The target is a Mu-like prophage FluMu N-terminal domain-containing protein from Azospirillum, with this sequence: MAKLRLLATVKVAKETTLRPGAVIEVKDPEDEQAASLVARGFARWVKPGDEAEGEALPLDRIIAAIGKLDPANAKHFKGGKPELKALGDVLGADITADQRDQAWAALQG

The starting binder is a nanobody, numbered sequentially along its chain: QLQLVESGGGLVQAGGSMRLSCAASRNIRVVLVGWHRQAPGKQRELVAKIWLEGTDYADSVKGRFTISRDNTKNTVYLQMNSLKVEDTAVYYCAAEDPADGRLYWGQGTQVTVSS

Predicted structure:
């Protein structure tokens, strides 16, 4: 069985919504819904043993960190996106491009 | 491109209040928006700015001015209370959009505070 960590809020059933950081089990690692979520940056595969590692920073923490950046500072924003190093410095932890992109997209509404 | 149009300026008595509006031509949810002012014979100065959920103010206006944003109207406001004669200036809305790295200015609106 494979595990999928959500990086965004995802509606998985009529009245069931999962939040960023949630881990779900996927019986078929070739599942089309799981692959689509990963391809869109809304989830990532979790290796066995990774559940104890802290890659599940709440999206709200990353959004707040973007708010501490200076949009006029080229070390903070490049190519129209927040820089990973600048965010990592604010958060005190490394984050992935997928986490940055999800936070930035959420702010753009 | 981003167009900014200020409104709401005019003549007000010292101690009075006034609200300026800056209407943007598109979504400004992730745009830094600021109010600047330039009094006659002086350099343009930042008065207030809003970036996402954060605000910042010049010391000379803290406690008297409040910047806010209504994203449904693509509009940023400057509420000015307890106005003083030294607040007399042309007020400009400025926007810095990290997506294109450009600075945009409105045409300005005159605020005149009479004693």

All structures and changes in binding described here are computed predictions, and none has been measured.

Carrying N27P in CDR1, the complex is predicted to be about as stable as it is with the starting design. The asparagine only grazes target Q108, and the proline makes no lasting contact with the target, so there is probably little to lose here. The starting design remains the parent, the best design so far and the one on which the next variant is built.

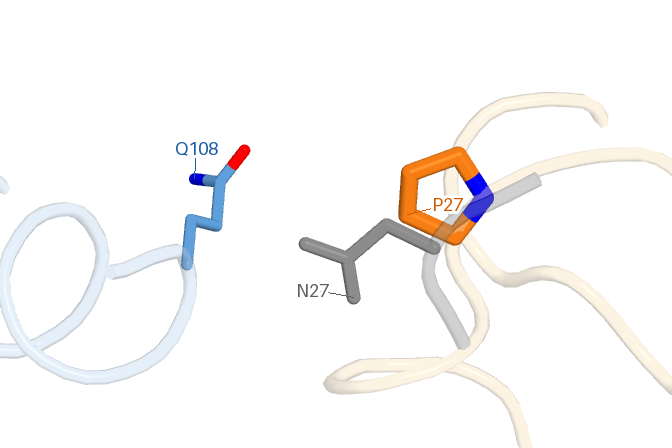
N27P beside target Q108, with the old side chain in gray, the new one in orange and the target in blue. These views use one predicted model apiece and draw its polar contacts as dashes; the description keeps to bonds found in a majority of the models.

Next the binder is modified through E96Y in CDR3, and its predicted affinity rises. The glutamate rests against target A72, while the tyrosine keeps that contact and also reaches target P71. Aromatic rings sit well against proline, which may be why tyrosine suits this spot better than a charged carboxylate. This variant becomes the parent.

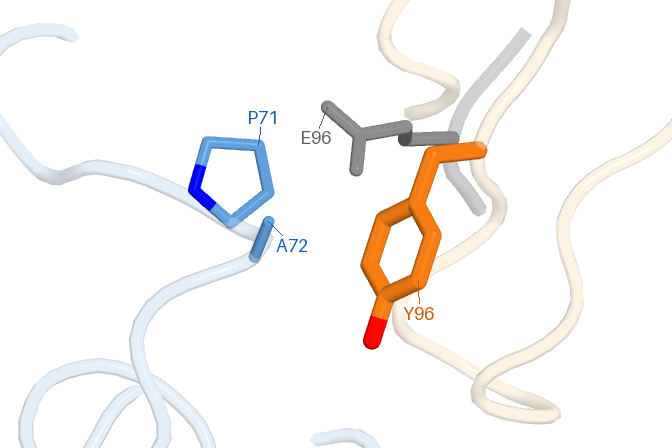
E96Y with target P71 and A72.

The computed effect on binding of V30A in CDR1, together with L52I in CDR2, is positive. Alanine keeps the valine's contacts with target W104 and L107 but gives up Q108. Isoleucine stays against target G67 and L107 but loses the leucine's contact with I66. These losses do not explain the gain, and neither substitution can be credited separately. Both are carried forward.

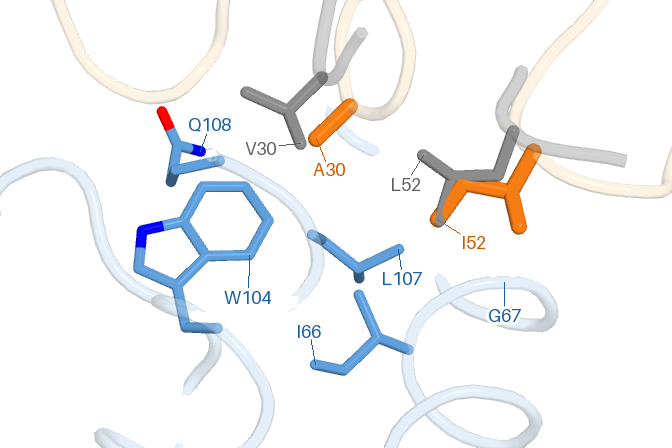
V30A and L52I among target I66, G67, W104, L107 and Q108.

Consider R29H in CDR1, paired with the reversion I52L. Relative to the parent, the modelled affinity is lowered. The arginine lies against target L107, which the histidine only brushes. Leucine recovers the contact with target I66 while keeping G67 and L107. The looser contact at binder position 29 could be the cost, but the pair leaves that open, and the parent keeps R29 and I52.

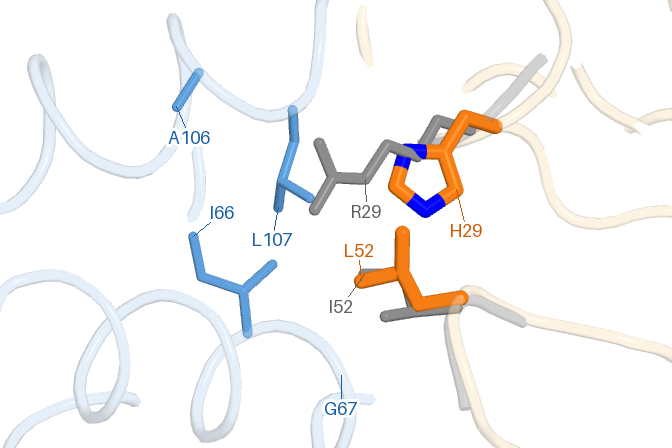
R29H and I52L with target I66, G67, A106 and L107.

With P98L in CDR3, the predicted complex is far less stable than the parent's. The binder's proline nestles against target P71, F77 and W104, a nonpolar cluster made entirely of rings. The leucine variant cannot be placed reliably on the target, so it has no contacts to compare. Since leucine is also nonpolar, the likely lesson is that proline's compact shape, or its restraint on the loop, matters as well.

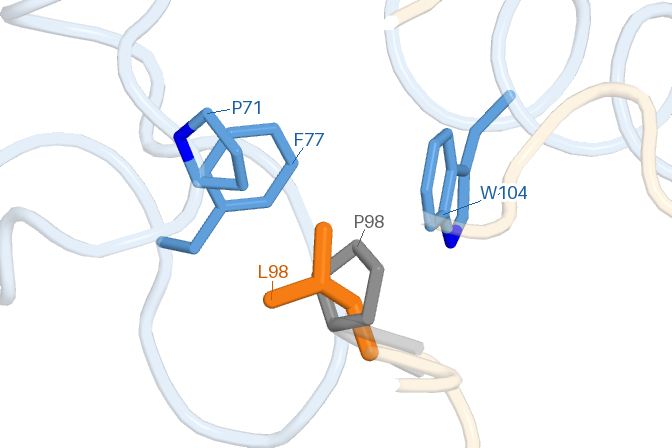
P98L with target P71, F77 and W104.

When the binder is changed through W51Y in CDR2, its expected affinity falls sharply. The tryptophan hydrogen-bonds to the backbone of target I66, G67 and L69, and lies against G67, P71 and F77, where a target helix runs out into a loop. Tyrosine still touches G67 and P71, but it loses F77 and the hydrogen bonds. It seems unable to combine a broad nonpolar face with a well-placed donor as the indole does. W51 stays.

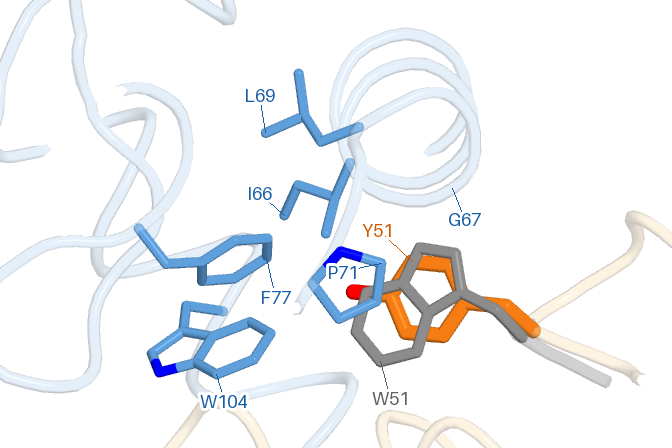
W51Y with target I66, G67, L69, P71, F77 and W104.

Together, L32Y in CDR1 and A99L in CDR3 have a strongly negative effect on predicted binding. In the parent, L32 sits against target P71, and A99 just skims target G80, W104 and Q108. The variant has no dependable bound structure. Both new side chains are larger, so crowding is plausible, but it cannot be pinned on either one. Neither is kept.

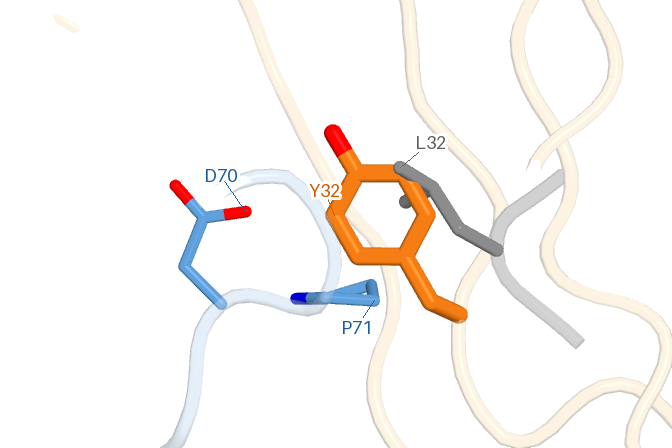
L32Y with target D70 and P71.

Take Y96R. Compared with the parent, this binder's predicted affinity is greatly lowered. The tyrosine contacts target P71 and A72, whereas the arginine touches P71 and F77 and hydrogen-bonds to the P71 backbone. The binder also sits differently on the target, so that bond is not simply an addition to the old interface. Tyrosine has now outperformed both glutamate and arginine, which suggests that this site prefers a neutral ring to either charge. The parent keeps Y96.

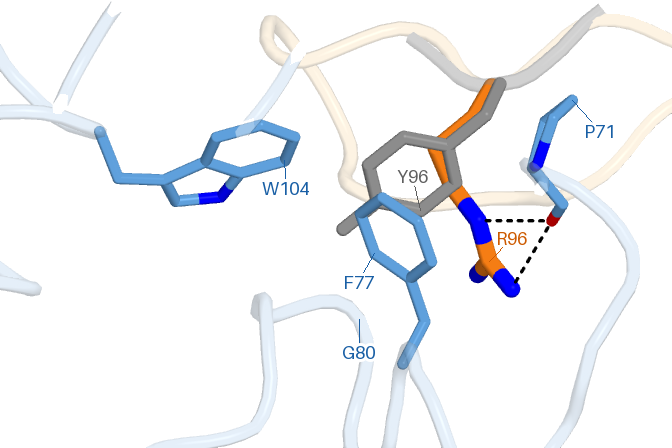
Y96R with target P71, F77, G80 and W104, the old binder laid onto the new pose.

Carrying P98S, the modelled complex appears much less stable than the parent's. Of the proline's contacts with target P71, F77 and W104, serine retains only F77. A small polar side chain offers these rings little surface, and it also frees the backbone. With both leucine and serine faring poorly, the proline ring itself seems to be what counts, and it stays.

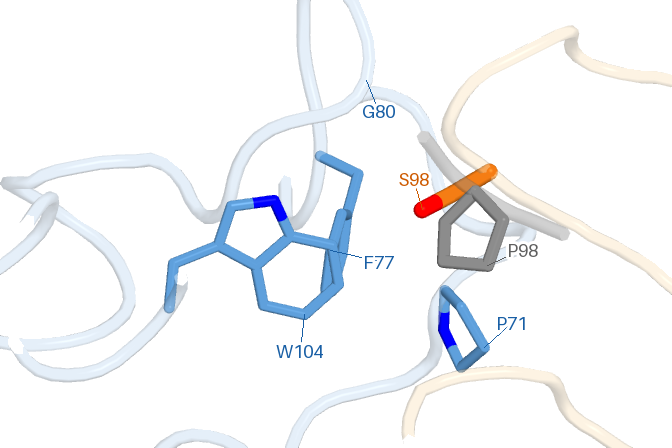
P98S with target P71, F77, G80 and W104.

The next change comes through I52F, and the binder's predicted affinity rises substantially. Phenylalanine keeps the isoleucine's contacts with target G67 and L107 and adds I66. A glycine leaves an open patch on the surface of a helix, and a flat ring may cover it better than a branched side chain can.

The rest of the interface adjusts too. Binder N27 gains a hydrogen bond to the backbone of target L107, while binder W51 loses its bond to target I66 and binder Y96 loses contact with target A72. The benefit may therefore come partly from a shift in how the binder is seated. This variant becomes the parent.

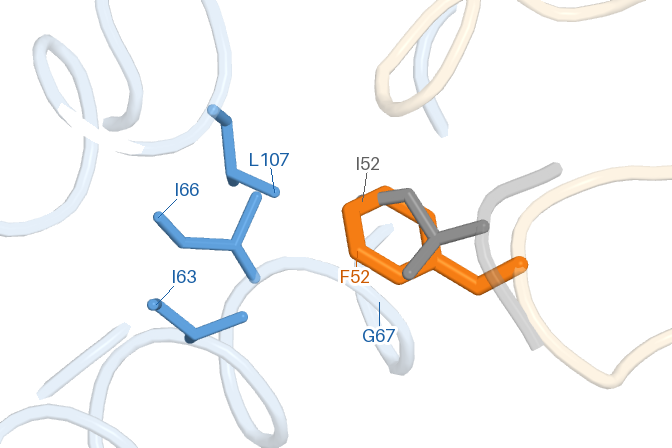
I52F with target I63, I66, G67 and L107.

The effect of W51L on computed binding is strongly negative. In the new parent, the tryptophan lies against target I66, G67, P71 and F77 and hydrogen-bonds to the backbone of G67 and L69. With leucine, no trustworthy placement of the binder emerges. Leucine has neither the wide ring nor a side-chain donor, so hydrophobic character alone is presumably not enough. The substitution is dropped.

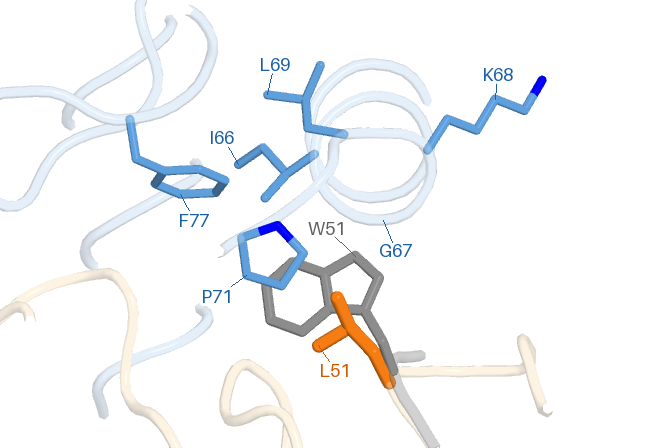
W51L laid onto the earlier design's pose, with target I66, G67, K68, L69, P71 and F77.

Consider R29H on its own. Relative to the parent, the expected affinity is much lower. The arginine hydrogen-bonds to the backbone of target A106 and leans on L107. Histidine still touches L107, but bonds to that residue's backbone instead. Meanwhile, binder N27 loses its hydrogen bonds to the backbone of target L107 and Q108, and binder A30 comes away from L107. The arginine's reach may be what lets its CDR1 neighbors engage the end of this helix alongside it. R29 is retained.

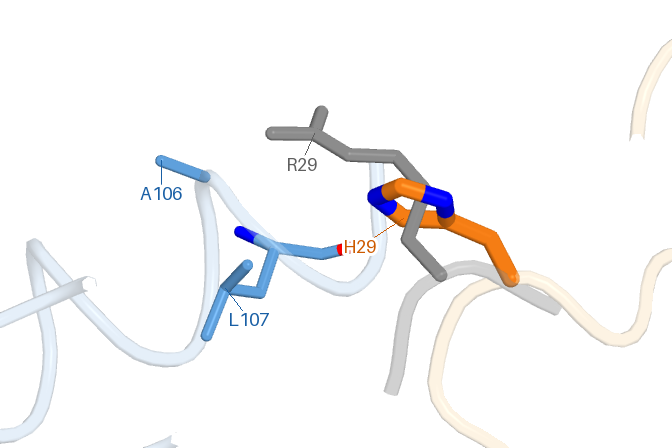
R29H with target A106 and L107.

With W51F, the complex is predicted to be far less stable than the parent's. Phenylalanine touches target G67, L69 and P71, but lacks the tryptophan's contacts with I66 and F77 and cannot make its hydrogen bonds. Elsewhere, binder F52 loses target I66, and binder N27 loses its bond to the backbone of target Q108. Tyrosine, leucine and phenylalanine all fall well short, which points to a need for the indole's size and its NH together. The parent is unchanged.

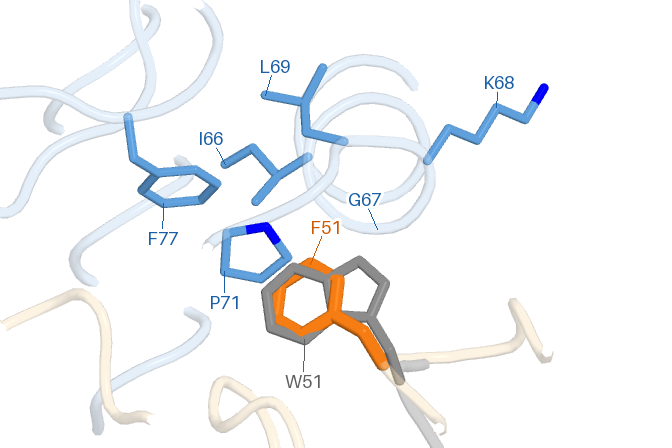
W51F with target I66, G67, K68, L69, P71 and F77.

Modified through A30H, the binder shows a steep fall in predicted affinity. The alanine's methyl group tucks against target W104 and L107. Histidine keeps W104 but trades L107 for Q108. A larger, more polar ring is probably a poor match for this close nonpolar contact, and A30 stays.

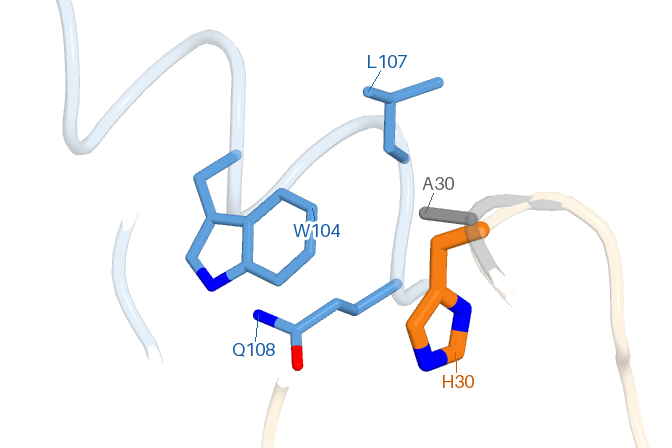
A30H with target W104, L107 and Q108.

The combined effect of A30L and Y96W on modelled binding is strongly negative. In the parent, A30 meets target W104 and L107, and Y96 meets target P71. The variant's position on the target is too uncertain for its contacts to be read. Each substitution adds bulk at an existing contact, and either or both could be responsible. Neither is carried forward.

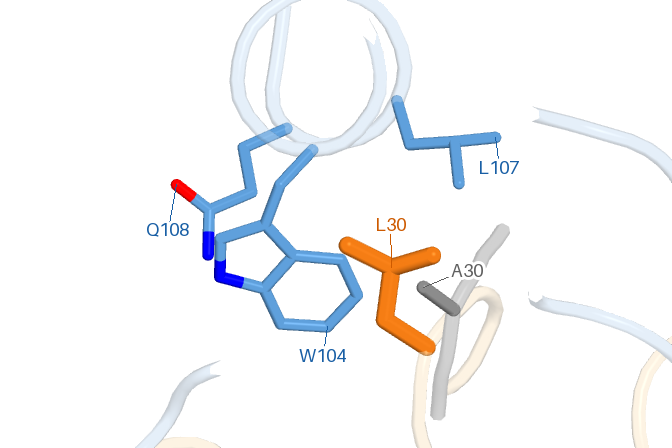
A30L with target W104, L107 and Q108.

Now take A30F with A99T. Against the parent, the predicted affinity is lowered. Phenylalanine keeps the alanine's contacts with target W104 and L107 and adds Q108. Threonine settles against target W104, where binder A99 only skimmed G80, W104 and Q108. The added contacts do not account for the decline. It fits a preference for a small residue at binder position 30, although the threonine's share is unknown. The parent keeps both alanines.

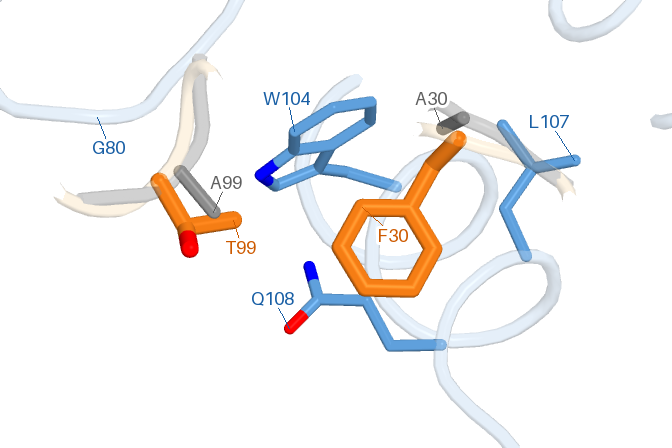
A30F and A99T with target G80, W104, L107 and Q108.

Carrying F52L and A99S, the computed complex appears far less stable than the parent's. Leucine touches the same target residues as phenylalanine, I66, G67 and L107, and serine has the same faint contact as alanine with target G80, W104 and Q108.

The visible differences lie elsewhere. Binder W51 regains its hydrogen bond to the backbone of target I66 and touches W104, and binder Y96 recovers target A72, but binder N27 loses its bonds to the backbone of target L107 and Q108. This largely undoes the rearrangement that came with I52F, suggesting that the phenyl ring helps seat CDR1, though a contribution from A99S cannot be excluded. Both substitutions are discarded.

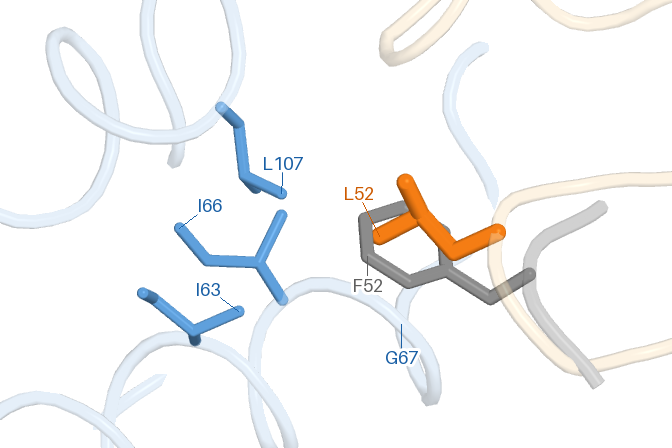
F52L with target I63, I66, G67 and L107.

The best design overall is the parent established by I52F. It differs from the start by V30A, L52F and E96Y, has a confidently modelled interface, and is predicted to bind far better than the starting nanobody.

Its sequence is: QLQLVESGGGLVQAGGSMRLSCAASRNIRAVLVGWHRQAPGKQRELVAKIWFEGTDYADSVKGRFTISRDNTKNTVYLQMNSLKVEDTAVYYCAAYDPADGRLYWGQGTQVTVSS

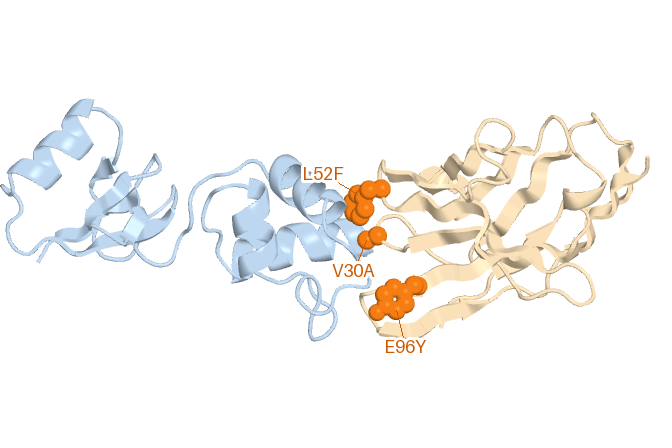
The whole final complex, with the target in pale blue, the binder in pale orange and the side chains that differ from the start as orange spheres.

The predictions favor a binder that covers this target's nonpolar surface with rings and hydrogen-bonds to the backbone near its helix ends. In CDR2, that means tryptophan at 51, spanning target I66, G67, P71 and F77 while bonding to the backbone, and phenylalanine at 52, over target I66, G67 and L107. In CDR3, they favor proline at 98 against target P71 and F77, and tyrosine at 96 against P71. Binder L32 also meets that target proline, though it is never varied alone.

In CDR1, the preference is for a long arginine at 29, reaching the backbone of target A106, and a small alanine at 30 against target W104 and L107. Binder N27 appears dispensable at the start, but in the best design it bonds to the backbone of target L107 and Q108, so its early tolerance of proline may no longer hold.

The predictions argue against a smaller side chain at binder position 51, replacing the proline at 98, histidine at 29 or 30, and a charge at 96. They also discourage extra bulk at 30, 32 and 99, although most of that evidence comes from paired substitutions.